Q: The target is a DUF2203 family protein, with this sequence: MREARLAAMPRHFSVEEANELLPELKVLLEQMLAARQRIVDGRKTWEPMMEKARGNGGGASGKQLFKDSDKIQVTLEQINEWGIIIKDVDTGLVDFPALRHGREVYLCWRLGEPHVEYWHEVDAGFAGRQPL

The starting minibinder is: MSKKYKLLLEAQKALIKVIKKAKRAYKKFEENNDDDDDDDDDETKELIIEAEKAFHEMLLAAIDTDDRISKMLKNQ

Predicted starting complex, target first:
């Protein structure tokens, strides 16, 4: 419930504001990655599957696909609403728009890093990131 | 914003739109077919399986397209 109060974040993040979102962002990214992988893995099960021999019936597959695709959709929409830029879903790489000495930069964070510790110019990307 | 970032954002918006349309289409199919399908005839059961496969294929295509665009933009 308290997480919903952060849905209208400012256009620019301080380091502190970005770090405050990391617990929620981590969970969202991990859940989305898992949902995405289940959809991809499900492709392998169709070839051997008999139409009428599916154990729990076809409804479980369709309902699970709905749940997993919904997780992807909701996650992408929430991260976009926060104003966070997803650069690479597979690695969980994101940028937070920020200001440094009055000009726009990106705070750079990747899933697995404990805190936001890097920034880069808007045209530099991950390879050009610098310590805070 | 760089041209690469704009392309990435457009691909993500397209992914969301495809997912929404696929979910909507499947939901309408589900609403028109009883969830308690144990006594459905074989023709109805085959239609349900075909709809689930189509839904899955749409999601896979959307995910694959997004992945390809991200890989083209990611300098590894």
């Amino acid at each position: 419930m308290r997480e919903a109060r952060l849905a209208a974040m400012p256009r620019h993040f301080s380091v502190e504001e970005a770090n405050e979102l990391l617990p929620e962002l981590k969970v969202l990214l991990e859940q989305m990655l898992a949902a995405r992988q289940r959809i991809v893995d499900g492709r392998k099960t169709w070839e051997p599957m008999m139409e009428k021999a599916r154990g729990n019936g076809g409804g479980a597959s369709g309902k699970q696909l709905f749940k997993d695709s919904d997780k992807i959709q909701v996650t992408l929409e929430q991260i976009n609403e926060w104003g966070i830029i997803i650069k690479d879903v597979d690695t969980g790489l994101v940028d937070f728009p920020a200001l440094r000495h009055g000009r726009e930069v990106y705070l750079c964070w990747r899933l697995g890093e404990p805190h936001v510790e890097y920034w880069h110019e808007v045209d530099a990307g991950f390879a050009g990131r610098q310590p805070l | 914003m760089s041209k690469k970032y704009k392309l990435l954002l457009e691909a993500q918006k397209a992914l969301i739109k495809v997912i929404k349309k696929a979910k909507r289409a499947y939901k309408k199919f589900e609403e028109n077919n009883d969830d308690d399908d144990d006594d459905d005839d074989d023709e109805t059961k085959e239609l349900i399986i075909e709809a689930e496969k189509a839904f899955h294929e749409m999601l896979l295509a959307a995910i694959d397209t997004d992945d390809r665009i991200s890989k083209m933009l990611k300098n590894q």

A: Every structure and effect described here comes from computational prediction, and none is measured.

Q: What does K74R do in the binder?

A: The modelled interface holds steady. Lys74, on the second helix, lies against the target's Asp88 and forms a salt bridge with it. Arginine keeps the positive charge and both interactions. The starting design remains the current lead.

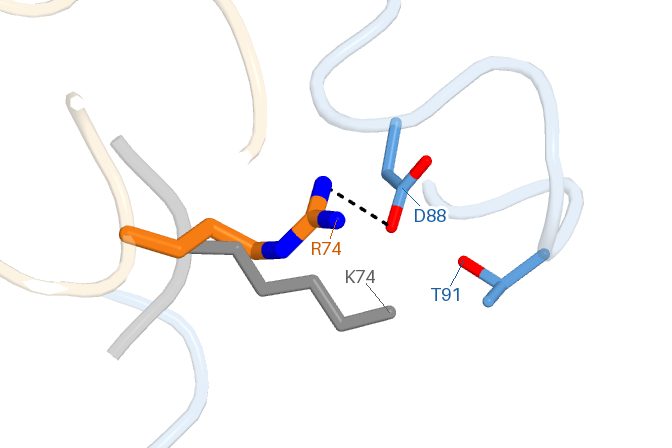
K74R beside target Asp88 and Thr91, with the old side chain gray, the new one orange and target residues blue. Here and below, any dashes link polar atoms that lie close in one sampled model; the description keeps to bonds found in a majority of the models.

Q: How about I19A together with E52R?

A: The modelled interface deteriorates sharply, and the mutant cannot be reliably placed on the target. In the current lead, Ile19 on the first helix rests on target Ser69 and Ile72, while Glu52 on the second meets Trp46 and hydrogen-bonds to the Gly62 backbone. Lost hydrophobic bulk, reversed charge or both could be responsible.

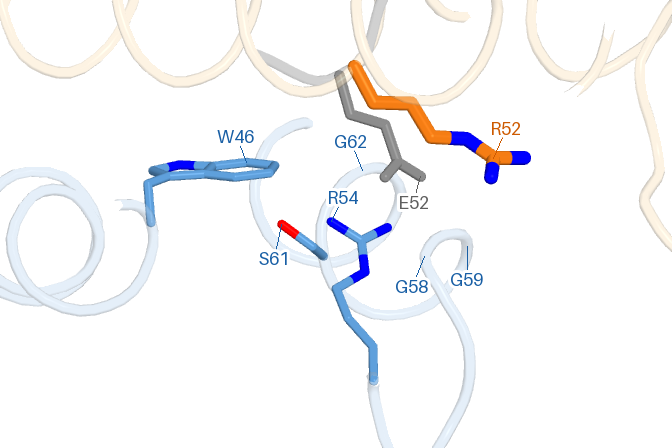
E52R laid onto the earlier pose, near target Trp46, Ser61 and Gly62.

Q: And S70Q?

A: This improves the modelled interface and becomes the current lead. Ser70, on the second helix, has no consistent partner, whereas glutamine touches target Val89 and hydrogen-bonds to its backbone. The longer side chain probably spans a gap that serine cannot.

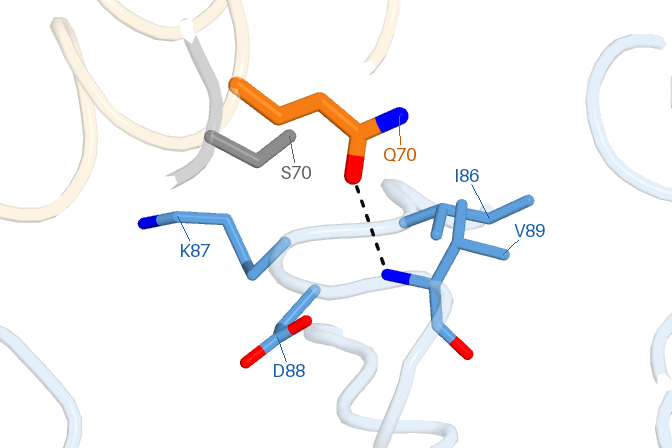
S70Q beside the target stretch from Ile86 to Val89.

Q: What happens with L60M?

A: The modelled interface deteriorates, so leucine stays. Either residue sits against target Ile39, Val40 and Arg43, and binder His56 adds a contact with Arg43, so the contacts do not explain the decline. Branched leucine may simply fit better than flexible methionine.

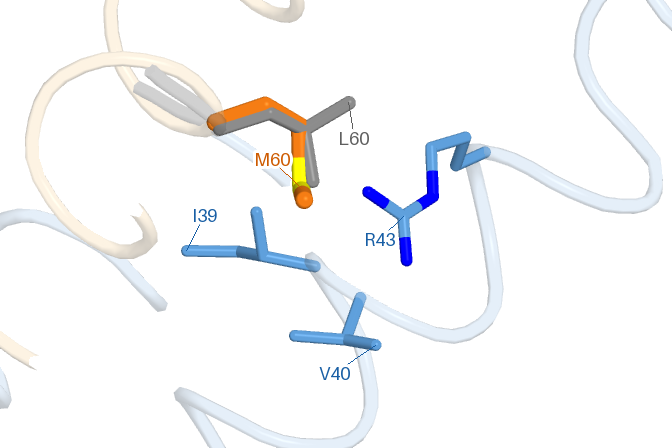
L60M with target Ile39, Val40 and Arg43.

Q: What is the effect of I49V?

A: It leaves the modelled interface much as it was and is not kept. Ile49, on the second helix, only grazes target Gly58, and valine only grazes Trp46. So peripheral a position seems able to spare a carbon.

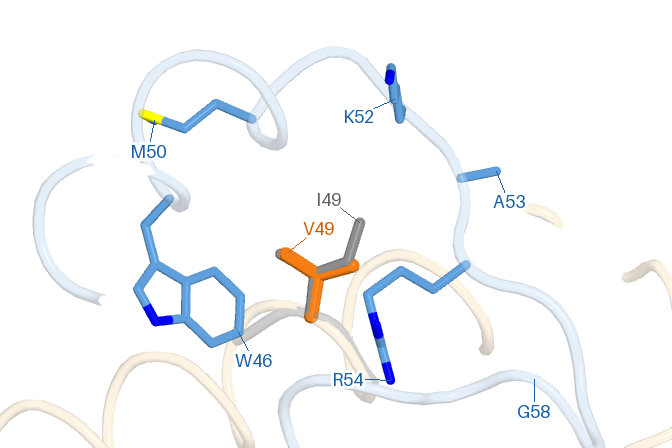
I49V near target Trp46, Arg54 and Gly58.

Q: How does the mutant with E52S and L59S fare?

A: Its modelled interface deteriorates severely, leaving no dependable binding arrangement. In the current lead, Glu52 hydrogen-bonds to the target backbone at Gly59 and Gly62, and Leu59 nestles against Ile39, Leu65 and Ser69. Serine likely lacks the reach for one role and the hydrophobic surface for the other, though the effects cannot be separated.

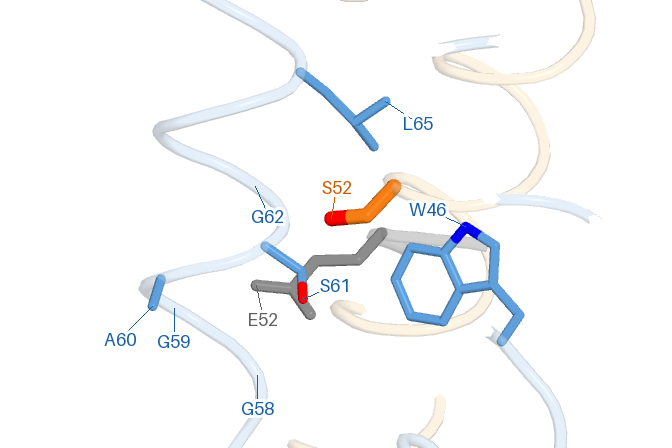
E52S superimposed on the earlier pose, near target Trp46, Gly59 and Gly62.

Q: What about L15H with Y26W?

A: Together they improve the modelled interface, and both join the current lead. On the first helix, Leu15 rests on target Leu76, whereas histidine just brushes Ile72 and Leu76. Tyr26 contacts target Gly62, and tryptophan reaches Phe66 as well. Added aromatic packing is a plausible cause, but neither mutation is tested alone.

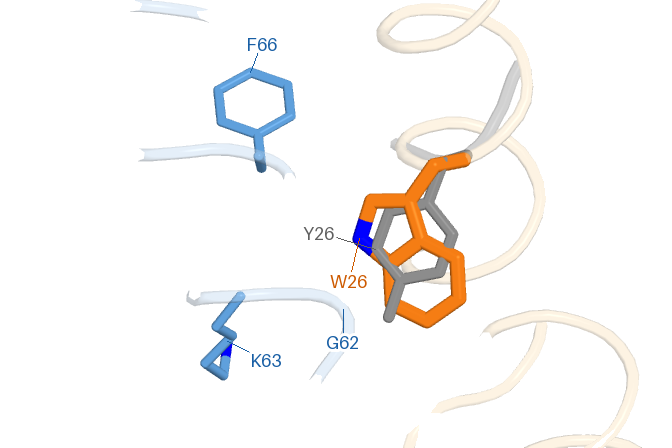
Y26W beside target Gly62, Lys63 and Phe66.

Q: And E52F combined with L60Q?

A: Here the modelled interface deteriorates greatly. Phe52 adds a contact with target Leu65 but cannot hydrogen-bond to the Gly62 backbone. Polar Gln60 keeps target Val40 while losing Ile39 and Arg43. Binder Lys53 and His56 also part from Trp46 and Gly42, respectively, and new salt bridges to target Arg54 and Arg36 evidently do not compensate. Either mutation could be the main cause.

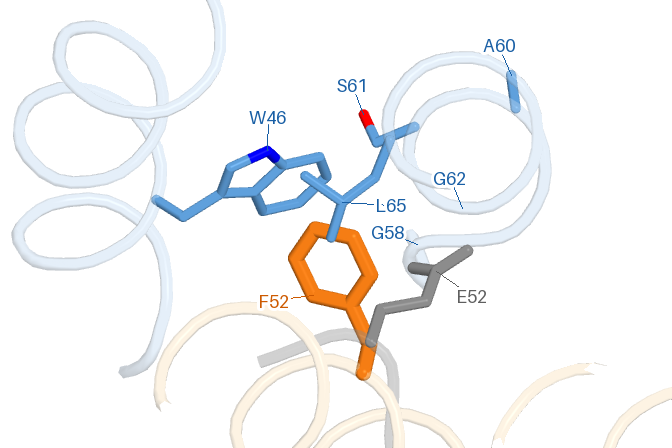
E52F among target Trp46, Ser61, Gly62 and Leu65.

Q: What does S2P do?

A: The modelled interface is essentially unchanged, and serine stays. In the binder's opening loop, proline settles against target Tyr106 and Val122, which serine hardly reaches, but the extra contact brings no clear benefit.

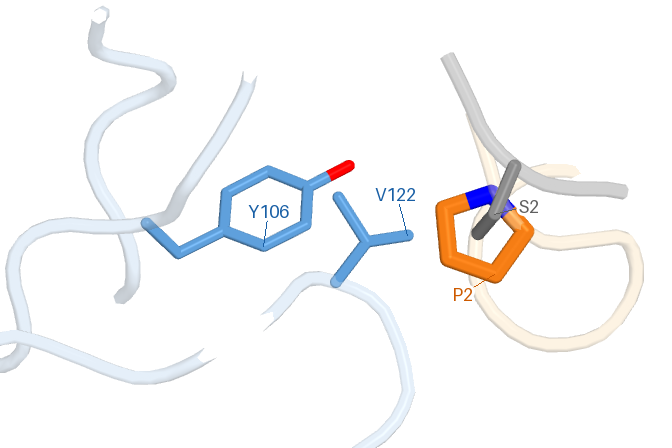
S2P next to target Tyr106 and Val122.

Q: How does E52D turn out?

A: The modelled interface deteriorates. Aspartate preserves the charge and the hydrogen bond to the target's Gly62 backbone, but loses touch with Trp46 and Ser61. Glutamate's extra methylene apparently lets it pack and hydrogen-bond at once.

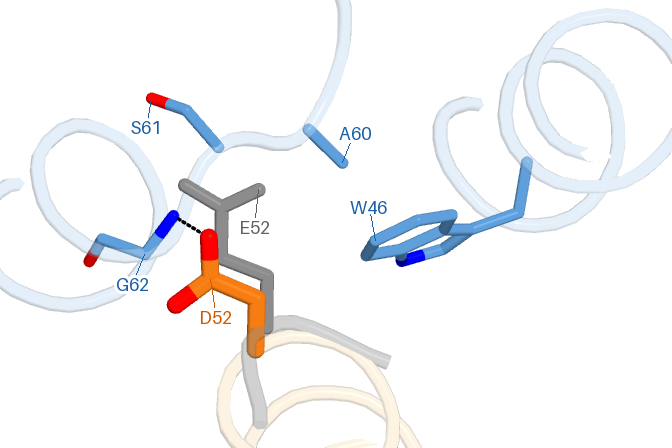
E52D with target Trp46, Ser61 and Gly62.

Q: What comes of Y5K?

A: With this mutation the modelled interface deteriorates. Tyr5, early in the first helix, lies against target Ile85, Lys87, Asp95 and Tyr106, hydrogen-bonding to Lys87 and Asp95. Lysine retains only Ile85 and Tyr106. A broad ring probably suits these strands better than a flexible chain that brings positive charge near Lys87.

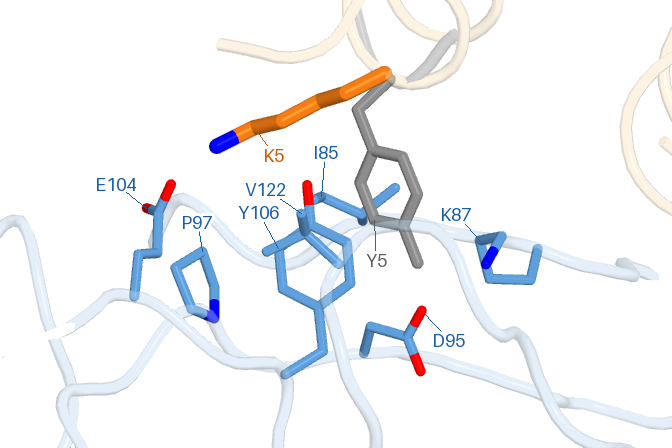
Y5K among target Ile85, Lys87, Asp95 and Tyr106.

Q: And L8A?

A: The modelled interface comes out about even, so the current lead stands. Leu8 contacts target Lys87, while alanine contacts Ile85. Binder Tyr5 loses its hydrogen bonds, and Met1 gains contacts with target Arg11, His12 and Pro97. These shifts may cancel, or those bonds may matter less than the tyrosine ring.

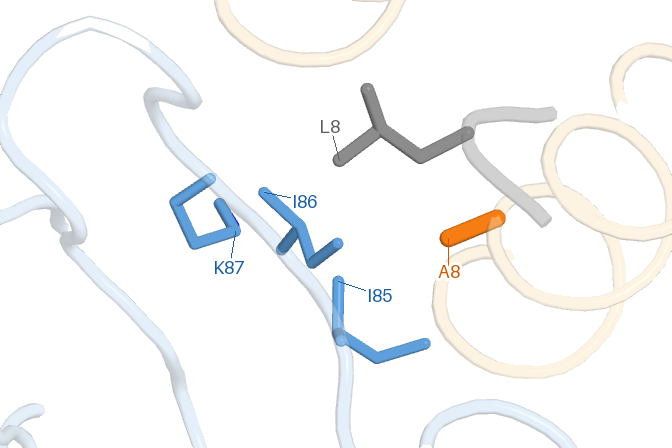
L8A beside target Ile85, Ile86 and Lys87.

Q: How about Q70M?

A: The modelled interface neither improves nor deteriorates appreciably, and glutamine is retained. Methionine gives up the hydrogen bond to target Val89 but lies along Ile86, Lys87 and Val89. Reaching this stretch therefore seems more important than that particular bond.

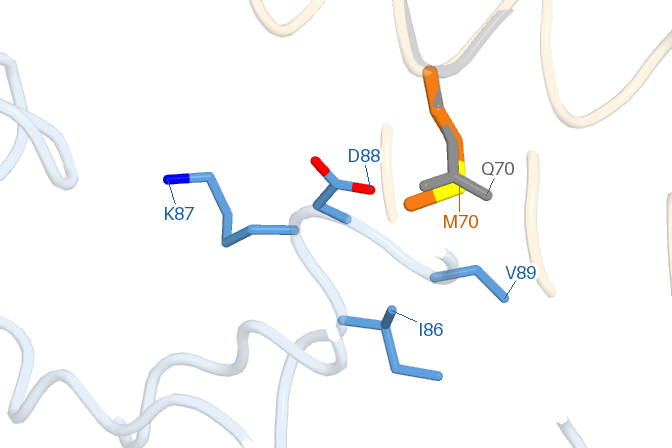
Q70M alongside target Ile86, Lys87, Asp88 and Val89.

Q: What happens with L8F plus Q12S?

A: The modelled interface deteriorates drastically, and the binder's placement becomes uncertain. In the current lead, Leu8 touches target Lys87, while Gln12 meets Leu76 and hydrogen-bonds to Asn80. Phenylalanine may crowd its site, or serine may fall short of Asn80.

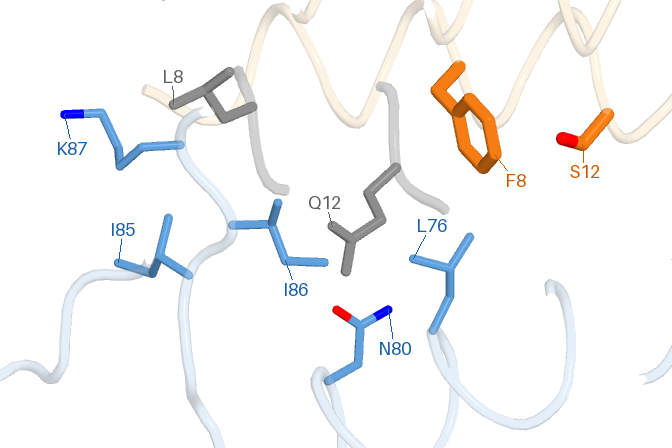
L8F and Q12S laid onto the earlier pose, near target Leu76, Asn80 and Lys87.

Q: What is the result of I16K?

A: The modelled interface deteriorates steeply, with no trustworthy docked arrangement. Ile16, midway along the first helix, presses against target Leu76 and Glu77. Although lysine could in principle pair with that glutamate, the spot appears to need hydrophobic packing.

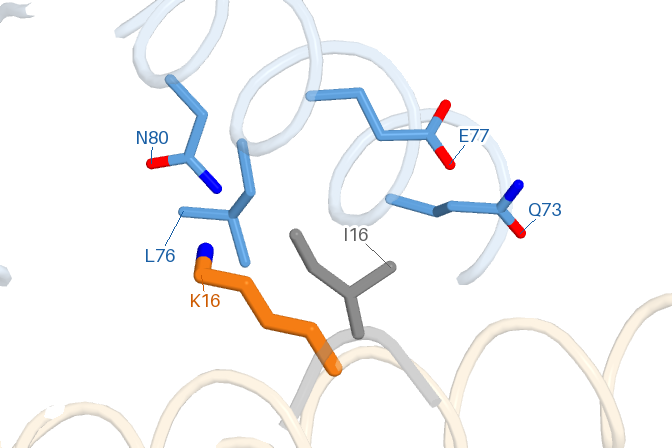
I16K superimposed on the earlier pose, near target Gln73, Leu76, Glu77 and Asn80.

Q: And E30F?

A: This mutant's modelled interface deteriorates. Glu30, on the first helix, forms a salt bridge with target Lys63, whereas phenylalanine finds no lasting partner. Losing the charge pair is the likely cost.

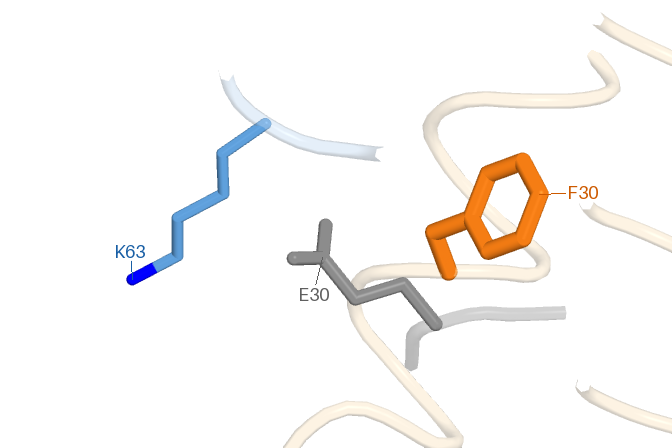
E30F near target Lys63.

Q: What does W26R do?

A: It makes the modelled interface deteriorate heavily. Trp26 covers target Gly62 and Phe66, which arginine merely skims, and binder Glu52 loses both its Ser61 contact and its hydrogen bond to Gly62. Glycine leaves the helix backbone exposed, which probably suits a flat ring, and nearby target Lys63 may repel arginine.

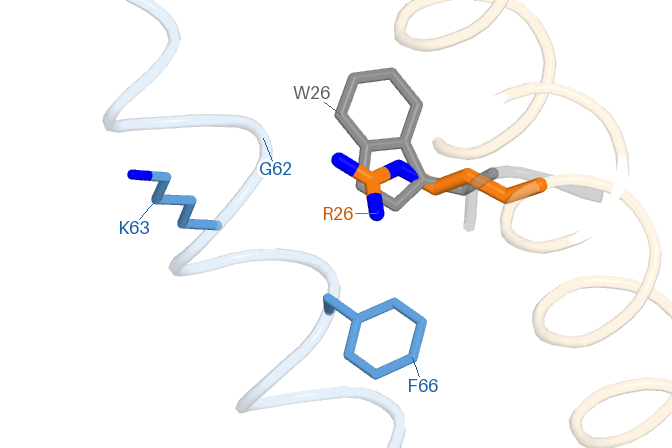
W26R beside target Gly62, Lys63 and Phe66.

Q: Which design is best overall?

A: The one carrying L15H, Y26W and S70Q. Its modelled interface improves greatly on the start and is predicted with confidence. Its sequence is: MSKKYKLLLEAQKAHIKVIKKAKRAWKKFEENNDDDDDDDDDETKELIIEAEKAFHEMLLAAIDTDDRIQKMLKNQ

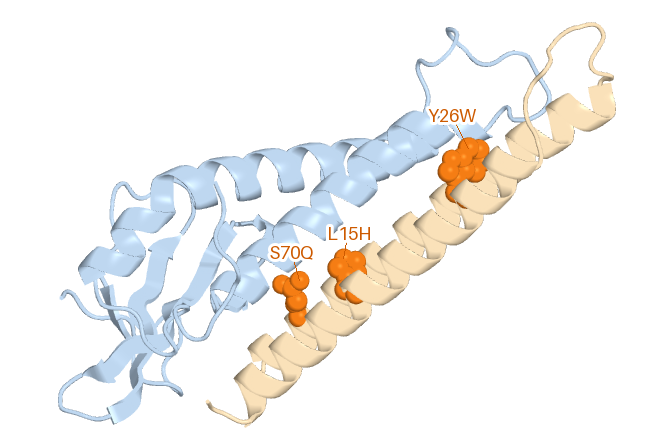
The final complex, with the target pale blue, the binder pale orange and the mutated side chains as orange spheres.

Q: What does this target want from a binder?

A: The predictions favor two helices with hydrophobic side chains at the center. Ile16 belongs against target Leu76, and Leu60 against Ile39 and Val40. Binder Ile19 and Leu59 probably contribute too, as may Gln12, though their evidence comes only from double mutants.

Around target Gly62, Lys63 and Phe66, they favor an aromatic residue at binder position 26 and glutamates at 30 and 52. Toward the other end, they favor Tyr5 on the target's strands and a side chain at 70 long enough to reach Val89, such as glutamine or methionine.

Binder positions 2, 8, 49 and 74 tolerate the single mutations tried. The predictions argue against positive charge at 5, 16 or 26, shortening Glu52, giving up the Glu30 salt bridge, or exchanging Leu60 even for methionine.